User: How can a small protein grip a site where exposed hydrophobic side chains lie among histidines, charged groups and bare loop backbone? The target is the glucose-specific EIIA component of the Pasteurellaceae PTS system, and the binder is a 74-residue minibinder.

Target sequence: MSDKNFIMPMSGELLSLEQVPDSNFSQKLLGDGFAVRLSGEVVVSPFSGVVIAAFPTGHAFIIRREDGLEVLIHIGLNSAGKADAFRMQINKYDEVKQGDVLVYVDTNKLSDQQEDLISPIVFANPDIKISLHKLNQAVMVGDDSAVTLD

Starting binder: MKTREEIIEELEYEKEQIKSFANENLGISEEKFEEYLGYDPKSLLGKFSDTDAVIIFLLGQNFKDLEELIKELQ

In silico complex, binder last:
């Protein structure tokens, strides 16, 4: 499976999963993927699909693409108690198009610690191949050249 | 400025929202949710779909983090 149209769901510094300081993510126990050290205030769906989970805090979403690919977008690493940092724009079972806003994030309310802004993006599909073309570089939400899925 | 008690109330509300979410979206009773709080992702994968196991684990992690925050404020 190749998806030349995957777009970055958020702006920030593109990181590999092994750079995430949470072993559940870095050991791929929750799936393979990458991360972004969040620097923007908008998070969008990276592809068209259905919202199959929207966590009550607003910090995590699972989107299912029509072919069954599922992505977890987990905003920040210490988001417990930070519900007021998130303004959700969608509900569970909403259909979303690529680039639709999922949530607005007030990063000042979320954390002033750079590690807490690290936001894993992982896939439930064990056979997916992920290529990071802008590792350790700044990426903008909507960038369609930073990450490719096979 | 929020008092210590107001912060604790907000954190307790967040814990209740997590339990409601687990019940309404996954059909998990409060008793079962509390049973799963100690489970790691591998233990949950044997009981649930991959997606549900991830959801349950992350909700449990958040719930436990909220408990710790409240404990630190008390």
């Amino acid at each position: 499976m190749s998806d030349k149209n995957f777009i970055m769901p958020m702006s920030g510094e593109l990181l590999s999963l092994e750079q995430v300081p949470d072993s559940n993510f870095s050991q791929k126990l929750l799936g393979d993927g990458f991360a972004v050290r969040l620097s923007g205030e908008v998070v969008v769906s990276p592809f068209s699909g259905v919202v199959i989970a929207a966590f009550p805090t607003g910090h995590a979403f699972i989107i299912r693409r029509e072919d069954g690919l599922e992505v977890l977008i987990h905003i920040g690493l210490n988001s417990a108690g930070k519900a007021d940092a998130f303004r959700m724009q969608i509900n569970k079972y909403d259909e979303v198009k690529q680039g639709d806003v999922l949530v607005y994030v007030d990063t000042n309310k979320l954390s002033d610690q750079q590690e807490d802004l690290i936001s894993p993006i992982v896939f439930a599909n064990p056979d997916i191949k992920i290529s990071l073309h802008k590792l350790n570089q700044a990426v903008m939400v909507g960038d369609d050249s930073a990450v490719t899925l096979d | 400025m929020k008092t210590r008690e107001e912060i604790i109330e907000e954190l307790e509300y967040e814990k209740e929202q997590i339990k409601s979410f687990a019940n309404e979206n996954l059909g998990i009773s409060e008793e079962k949710f509390e049973e799963y709080l100690g489970y790691d992702p591998k233990s949950l994968l044997g009981k649930f779909s991959d997606t549900d196991a991830v959801i349950i684990f992350l909700l449990g992690q958040n719930f436990k983090d909220l408990e710790e925050l409240i404990k630190e404020l008390q």

Reply: It has to cover the greasy surface while leaving polar groups with partners. Nothing here is assayed; every structure and every effect on binding is a model's prediction. Each round is compared with the reference, the best design so far.

User: If you tried F21V/N62G, what would you anticipate for binding?

Reply: A large predicted decline, with no reliable pose. In the reference, binder Phe21 in helix 1 rests on target Ala54 and Pro56, and binder Asn62 in helix 4 hydrogen-bonds to target His59. Valine shortens the reach, while glycine removes that side chain and may loosen the helix. Either could be responsible.

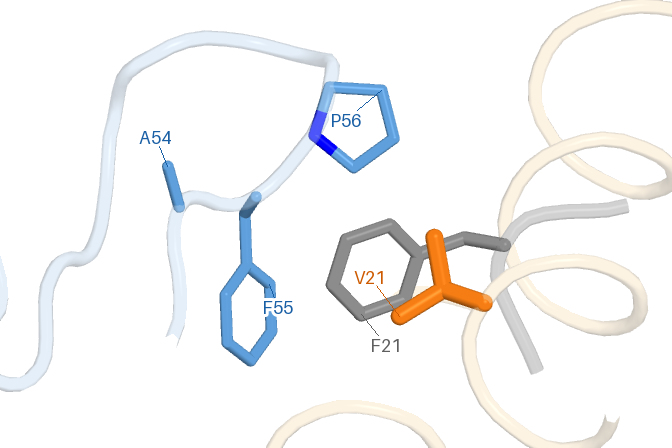
F21V near target Ala54, Phe55 and Pro56, with the old side chain gray, the new one orange and target residues blue. Only one of the repeated predictions is pictured each time, with dashes for its possible hydrogen bonds; the text follows the consensus of the predictions, so the two can differ.

User: Claim: E14K is a better binder than the reference. Agree?

Reply: Disagree; it is predicted to bind worse, and its placement is uncertain. Binder Glu14 in helix 1 hydrogen-bonds to the backbone of target Gly81. A carboxylate can accept a bond from a backbone NH, which lysine cannot, and that may explain the loss.

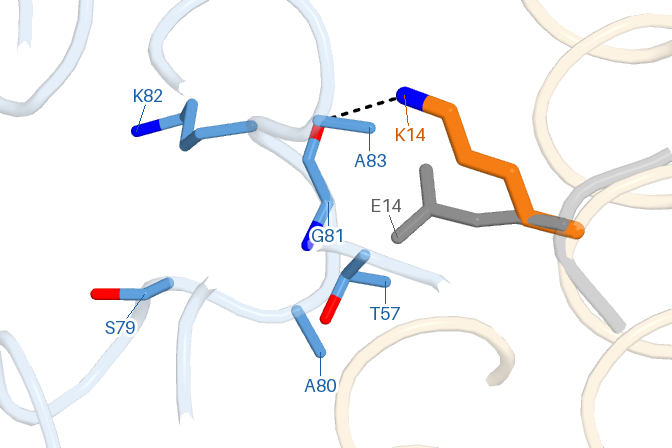
E14K beside target Thr57, Gly81 and Lys82.

User: Is the effect of I55E/F57W on affinity positive, negative or null?

Reply: Strongly negative in the prediction, which finds no convincing complex. On helix 4, binder Ile55 contacts target Phe55 and Ile62, while binder Phe57 contacts target Asn24 and Leu30. Burying glutamate is probably costly, and tryptophan may not fit, but the pairing leaves the cause open.

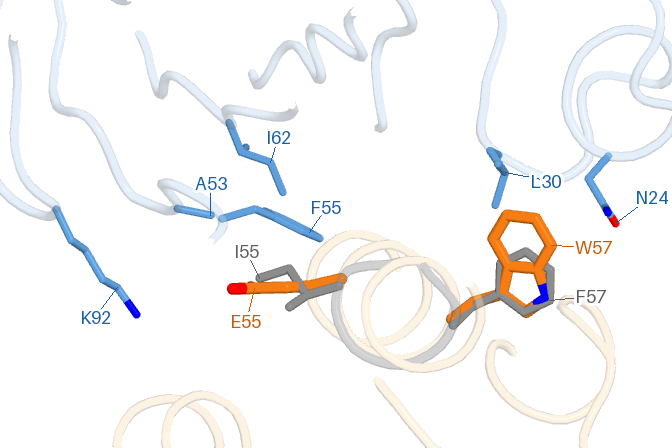
I55E/F57W with target Asn24, Leu30, Phe55 and Ile62.

User: Might Q61A bind more poorly?

Reply: No; predicted binding is similar, so the reference stays. Binder Gln61 in helix 4 only grazes target Asn24, and alanine makes no lasting contact. Binder Leu69 settles against target Ala80, without evident benefit.

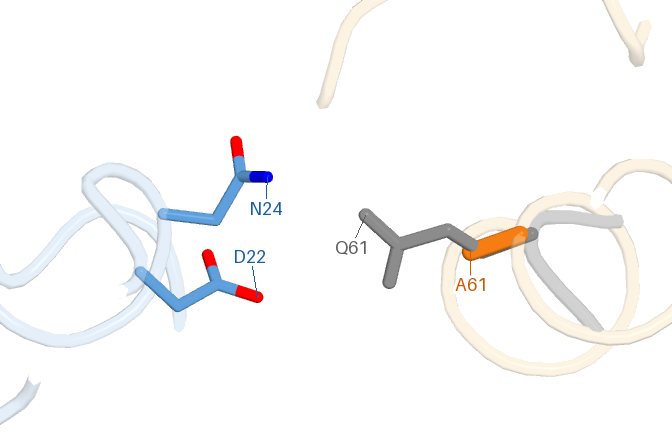
Q61A near target Asp22 and Asn24.

User: What would you anticipate from L58Y?

Reply: A steep predicted decline, without a dependable pose. Binder Leu58 in helix 4 nestles among target Phe55, Leu72 and His74. That hollow probably lacks room for a ring carrying a hydroxyl.

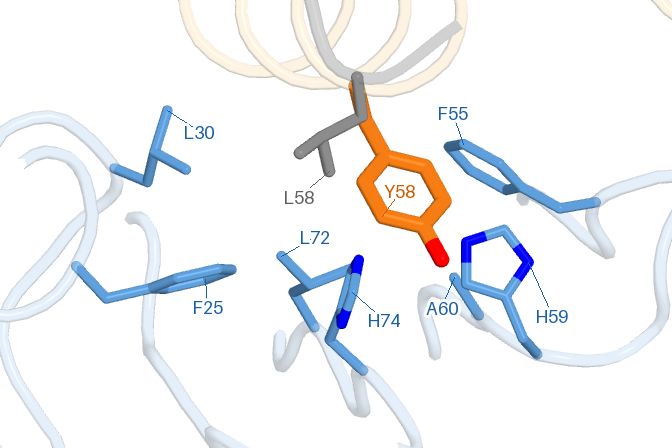
L58Y laid onto the earlier design's pose, among target Phe55, Leu72 and His74.

User: Claim: E14I improves on the reference. Agree?

Reply: Disagree; modelled binding is worse. Isoleucine loses the backbone bond to target Gly81 and merely brushes target Thr57, Ala80, Gly81 and Ala83. Binder Leu66 also leaves target Ala80. Together with the lysine result, this suggests position 14 needs a hydrogen-bond acceptor.

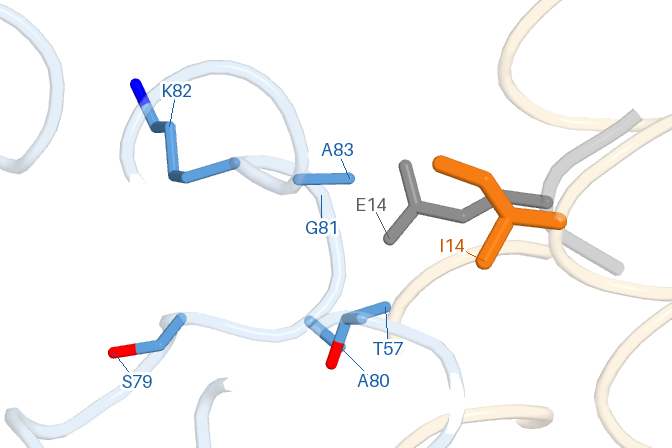
E14I beside target Thr57, Ala80, Gly81 and Ala83.

User: Is the effect of F21M positive, negative or null?

Reply: Positive, by the prediction, and this becomes the reference. Where phenylalanine met target Ala54 and Pro56, methionine lies along Ala53, Ala54 and Phe55, perhaps because a flexible chain follows this surface better. Binder Gln17 now reaches target Pro56, and binder Glu24 forms a salt bridge with target Lys92. In exchange, binder Asn25 loses its packing against that lysine, and binder Ile55 leaves target Phe55.

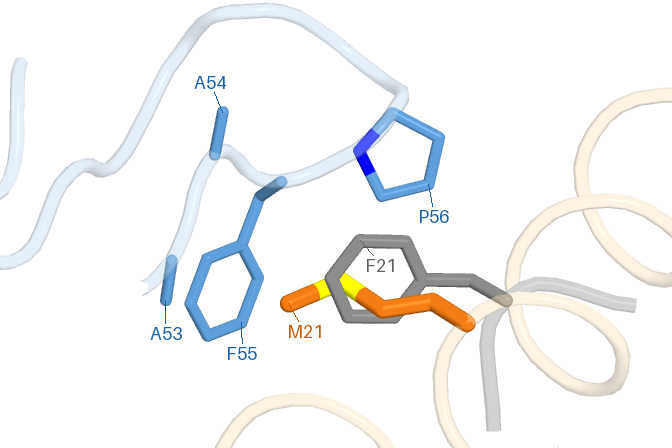
F21M against target Ala53, Ala54, Phe55 and Pro56.

User: Might E24L/T51I be expected to bind more poorly?

Reply: Yes, much poorer binding is expected, and no trustworthy pose emerges. Leucine cannot keep binder Glu24's salt bridge to target Lys92, nor can isoleucine keep the hydrogen bond from binder Thr51, in helix 4, to target Glu70. Stranding either target charge could hurt.

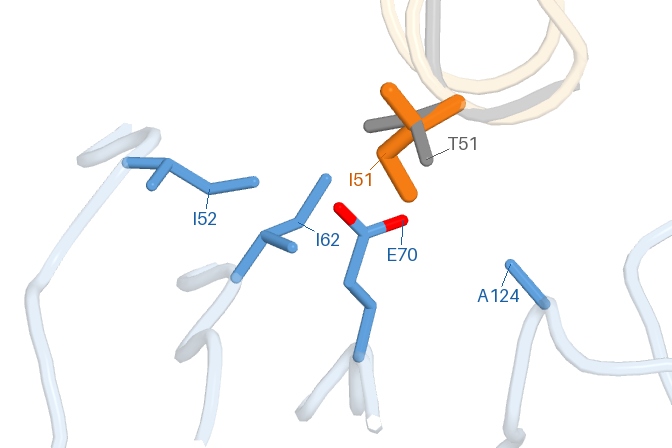
T51I near target Ile62 and Glu70.

User: What would you anticipate from D50N/V54W?

Reply: Essentially no predicted change, so neither is kept. On helix 4, binder Asp50 hardly reaches target Ala124, whereas asparagine bonds to its backbone. Binder Val54 contacts target Leu30; tryptophan adds a bond to that residue's backbone and spreads over target Ile62, Leu72, Phe123 and their neighbors. However, binder Asn62 loses its bond to target His59, which may offset the gains.

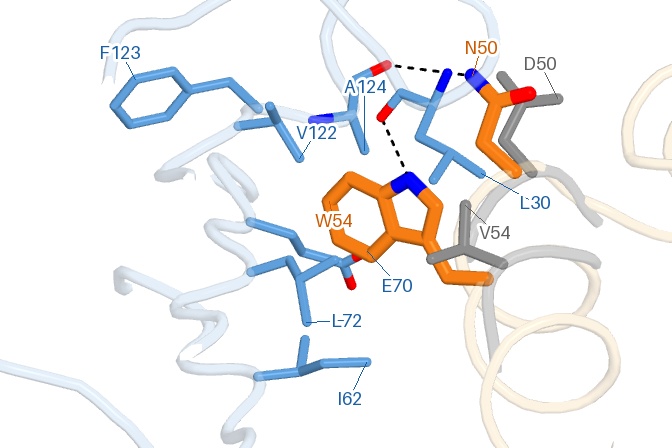
D50N/V54W with target Leu30, Ile62, Leu72, Phe123 and Ala124.

User: Claim: N62D/L69K binds better than the reference. Agree?

Reply: Agree; it is predicted to bind far better and becomes the reference. Binder Asp62 retains the bond to target His59 and adds contact with target Ala80. Binder Leu69 only skimmed target Ala80 and Gly81, but lysine bonds to the Ala80 backbone. Binder Glu14 also gains contact with target Thr57. A carboxylate plausibly suits histidine, and an amine a backbone carbonyl, though their contributions cannot be separated.

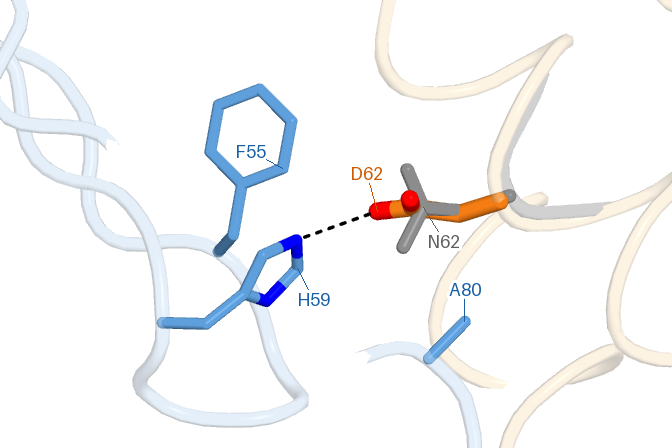
N62D with target Phe55, His59 and Ala80.

User: Is the effect of L58I positive, negative or null?

Reply: Null, as computed, so leucine stays. Isoleucine meets the same target Phe55, Leu72 and His74, and binder Ile55 picks up target Ala53. The hollow apparently accepts different branching at the same size, though not tyrosine.

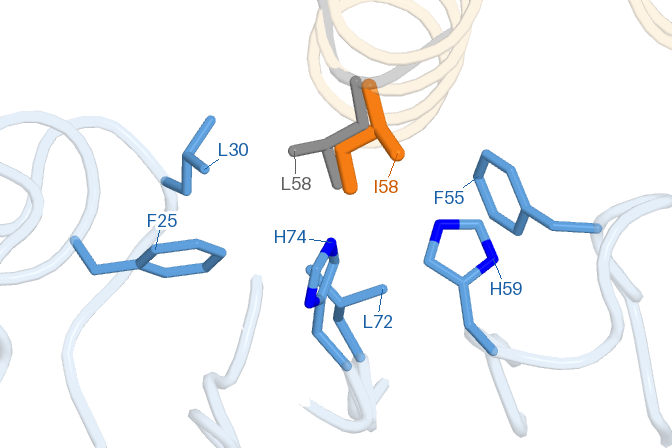
L58I among target Phe55, Leu72 and His74.

User: Might M21Y/L59E bind more poorly?

Reply: Yes, poorer binding is expected. Tyrosine trades methionine's contacts with target Ala53, Ala54 and Phe55 for Pro56. Binder Leu59 in helix 4 lies against target Phe55; glutamate keeps that contact and adds Pro56, but brings charge to a nonpolar surface. Binder Pro41 and Phe57 also lose target Leu29 and Leu30, respectively. Either mutation might unsettle the fit.

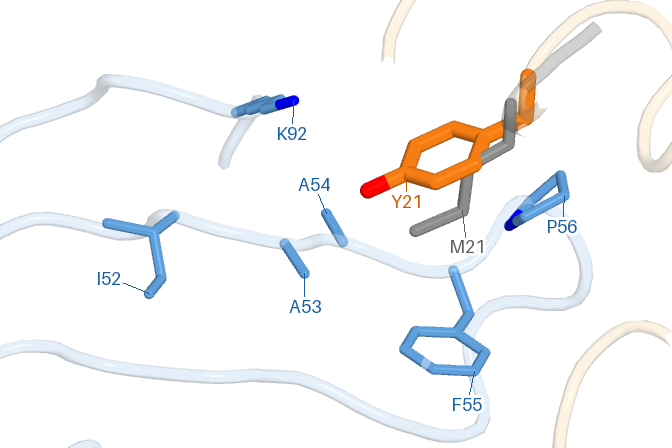
M21Y near target Ala53, Ala54, Phe55 and Pro56.

User: What would you anticipate from L66F?

Reply: A predicted decline. Binder Leu66 in helix 4 touches target Ala80, and phenylalanine extends to Gly81. Yet binder Leu11 loses target Gly81, and binder Glu14 loses both its backbone bond there and its packing on target Thr57. The ring seems to crowd helix 1 away.

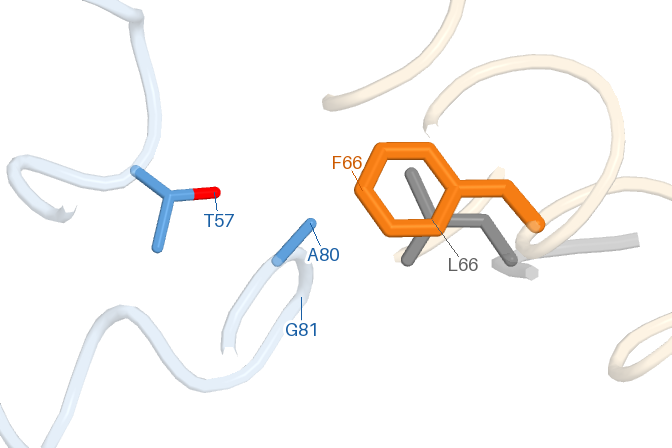
L66F beside target Thr57, Ala80 and Gly81.

User: Claim: L11D/F57T is the better binder. Agree?

Reply: Disagree; it is predicted to bind far worse, with no settled pose. Binder Leu11 in helix 1 covers target Gly81, and binder Phe57 covers target Asn24 and Leu30. Both become smaller and polar, probably sacrificing hydrophobic burial, although neither is tested alone.

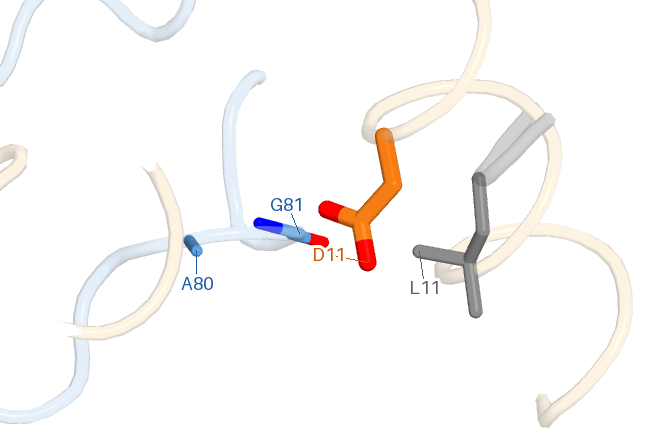
L11D laid onto the earlier design's pose, near target Ala80 and Gly81.

User: Is the effect of D50R/D65I positive, negative or null?

Reply: The predicted effect is positive, and both join the reference. These helix 4 aspartates scarcely reached the target. Binder Arg50 now bonds to the backbone of target Leu29 and rests on Ala124, while binder Ile65 sits against target Ala80. Longer reach and nonpolar contact could each help, apparently outweighing a new approach of binder Lys69 to the like-charged target Lys82.

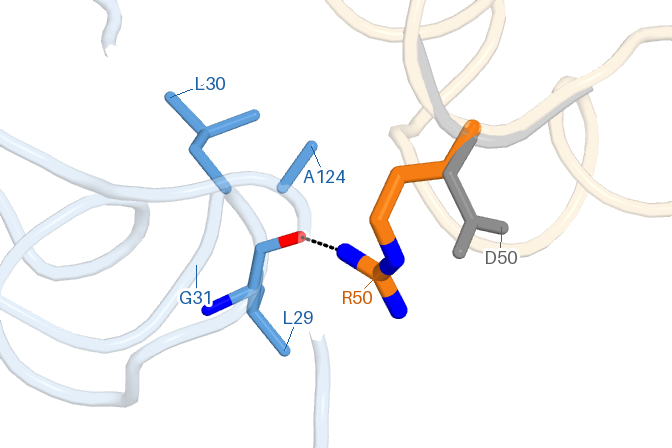
D50R with target Leu29, Leu30, Gly31 and Ala124.

User: Might I55M bind more poorly?

Reply: No; binding is expected to be similar, and isoleucine stays. Methionine swaps target Ile62 for Ala53 and Phe55, while binder Thr51 takes up target Ile62 and binder Met21 reaches target Pro56. This looks like an even exchange of packing.

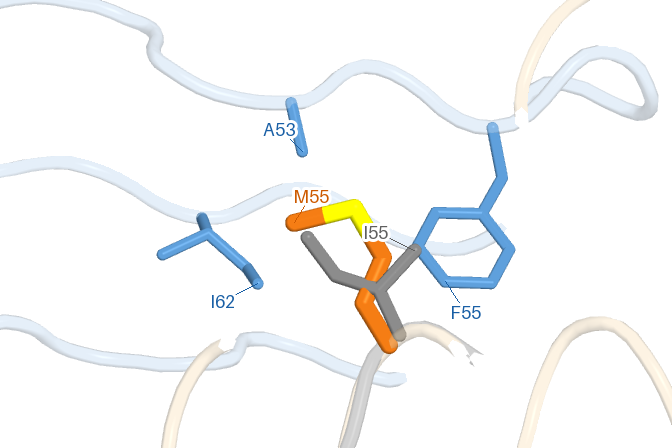
I55M near target Ala53, Phe55 and Ile62.

User: Which design comes out best, and what does this target want?

Reply: The best carries F21M/D50R/N62D/D65I/L69K. It is predicted to bind far better than the start, with a confidently modelled interface.

Final binder: MKTREEIIEELEYEKEQIKSMANENLGISEEKFEEYLGYDPKSLLGKFSRTDAVIIFLLGQDFKILEEKIKELQ

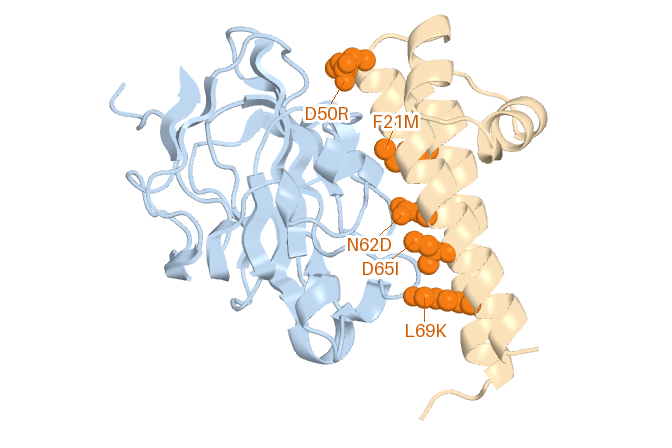
The whole final complex, with the target pale blue, the binder pale orange and side chains that differ from the start as orange spheres.

The predictions favor a hydrophobic center on helix 4: leucine or isoleucine at binder position 58 against target Phe55, Leu72 and His74, isoleucine or methionine at 55, and support from binder Val54, Phe57 and Leu59. On helix 1, they favor flexible methionine at 21, along target Ala53 to Phe55.

Around that center, they favor matched polar partners: binder Glu14 for target Thr57 and the Gly81 backbone, and binder Thr51 for target Glu70. Binder Asp62 with Lys69, and Arg50 with Ile65, are favored as pairs, reaching target His59, Ala80 and Leu29.

They disfavor aromatic bulk at binder positions 58 and 66, and lysine or isoleucine at 14. Paired mutations also caution against placing acids at 11, 55 or 59, or removing the partners of target Glu70 and Lys92. Extra contact appears to help only when the existing hydrogen bonds survive.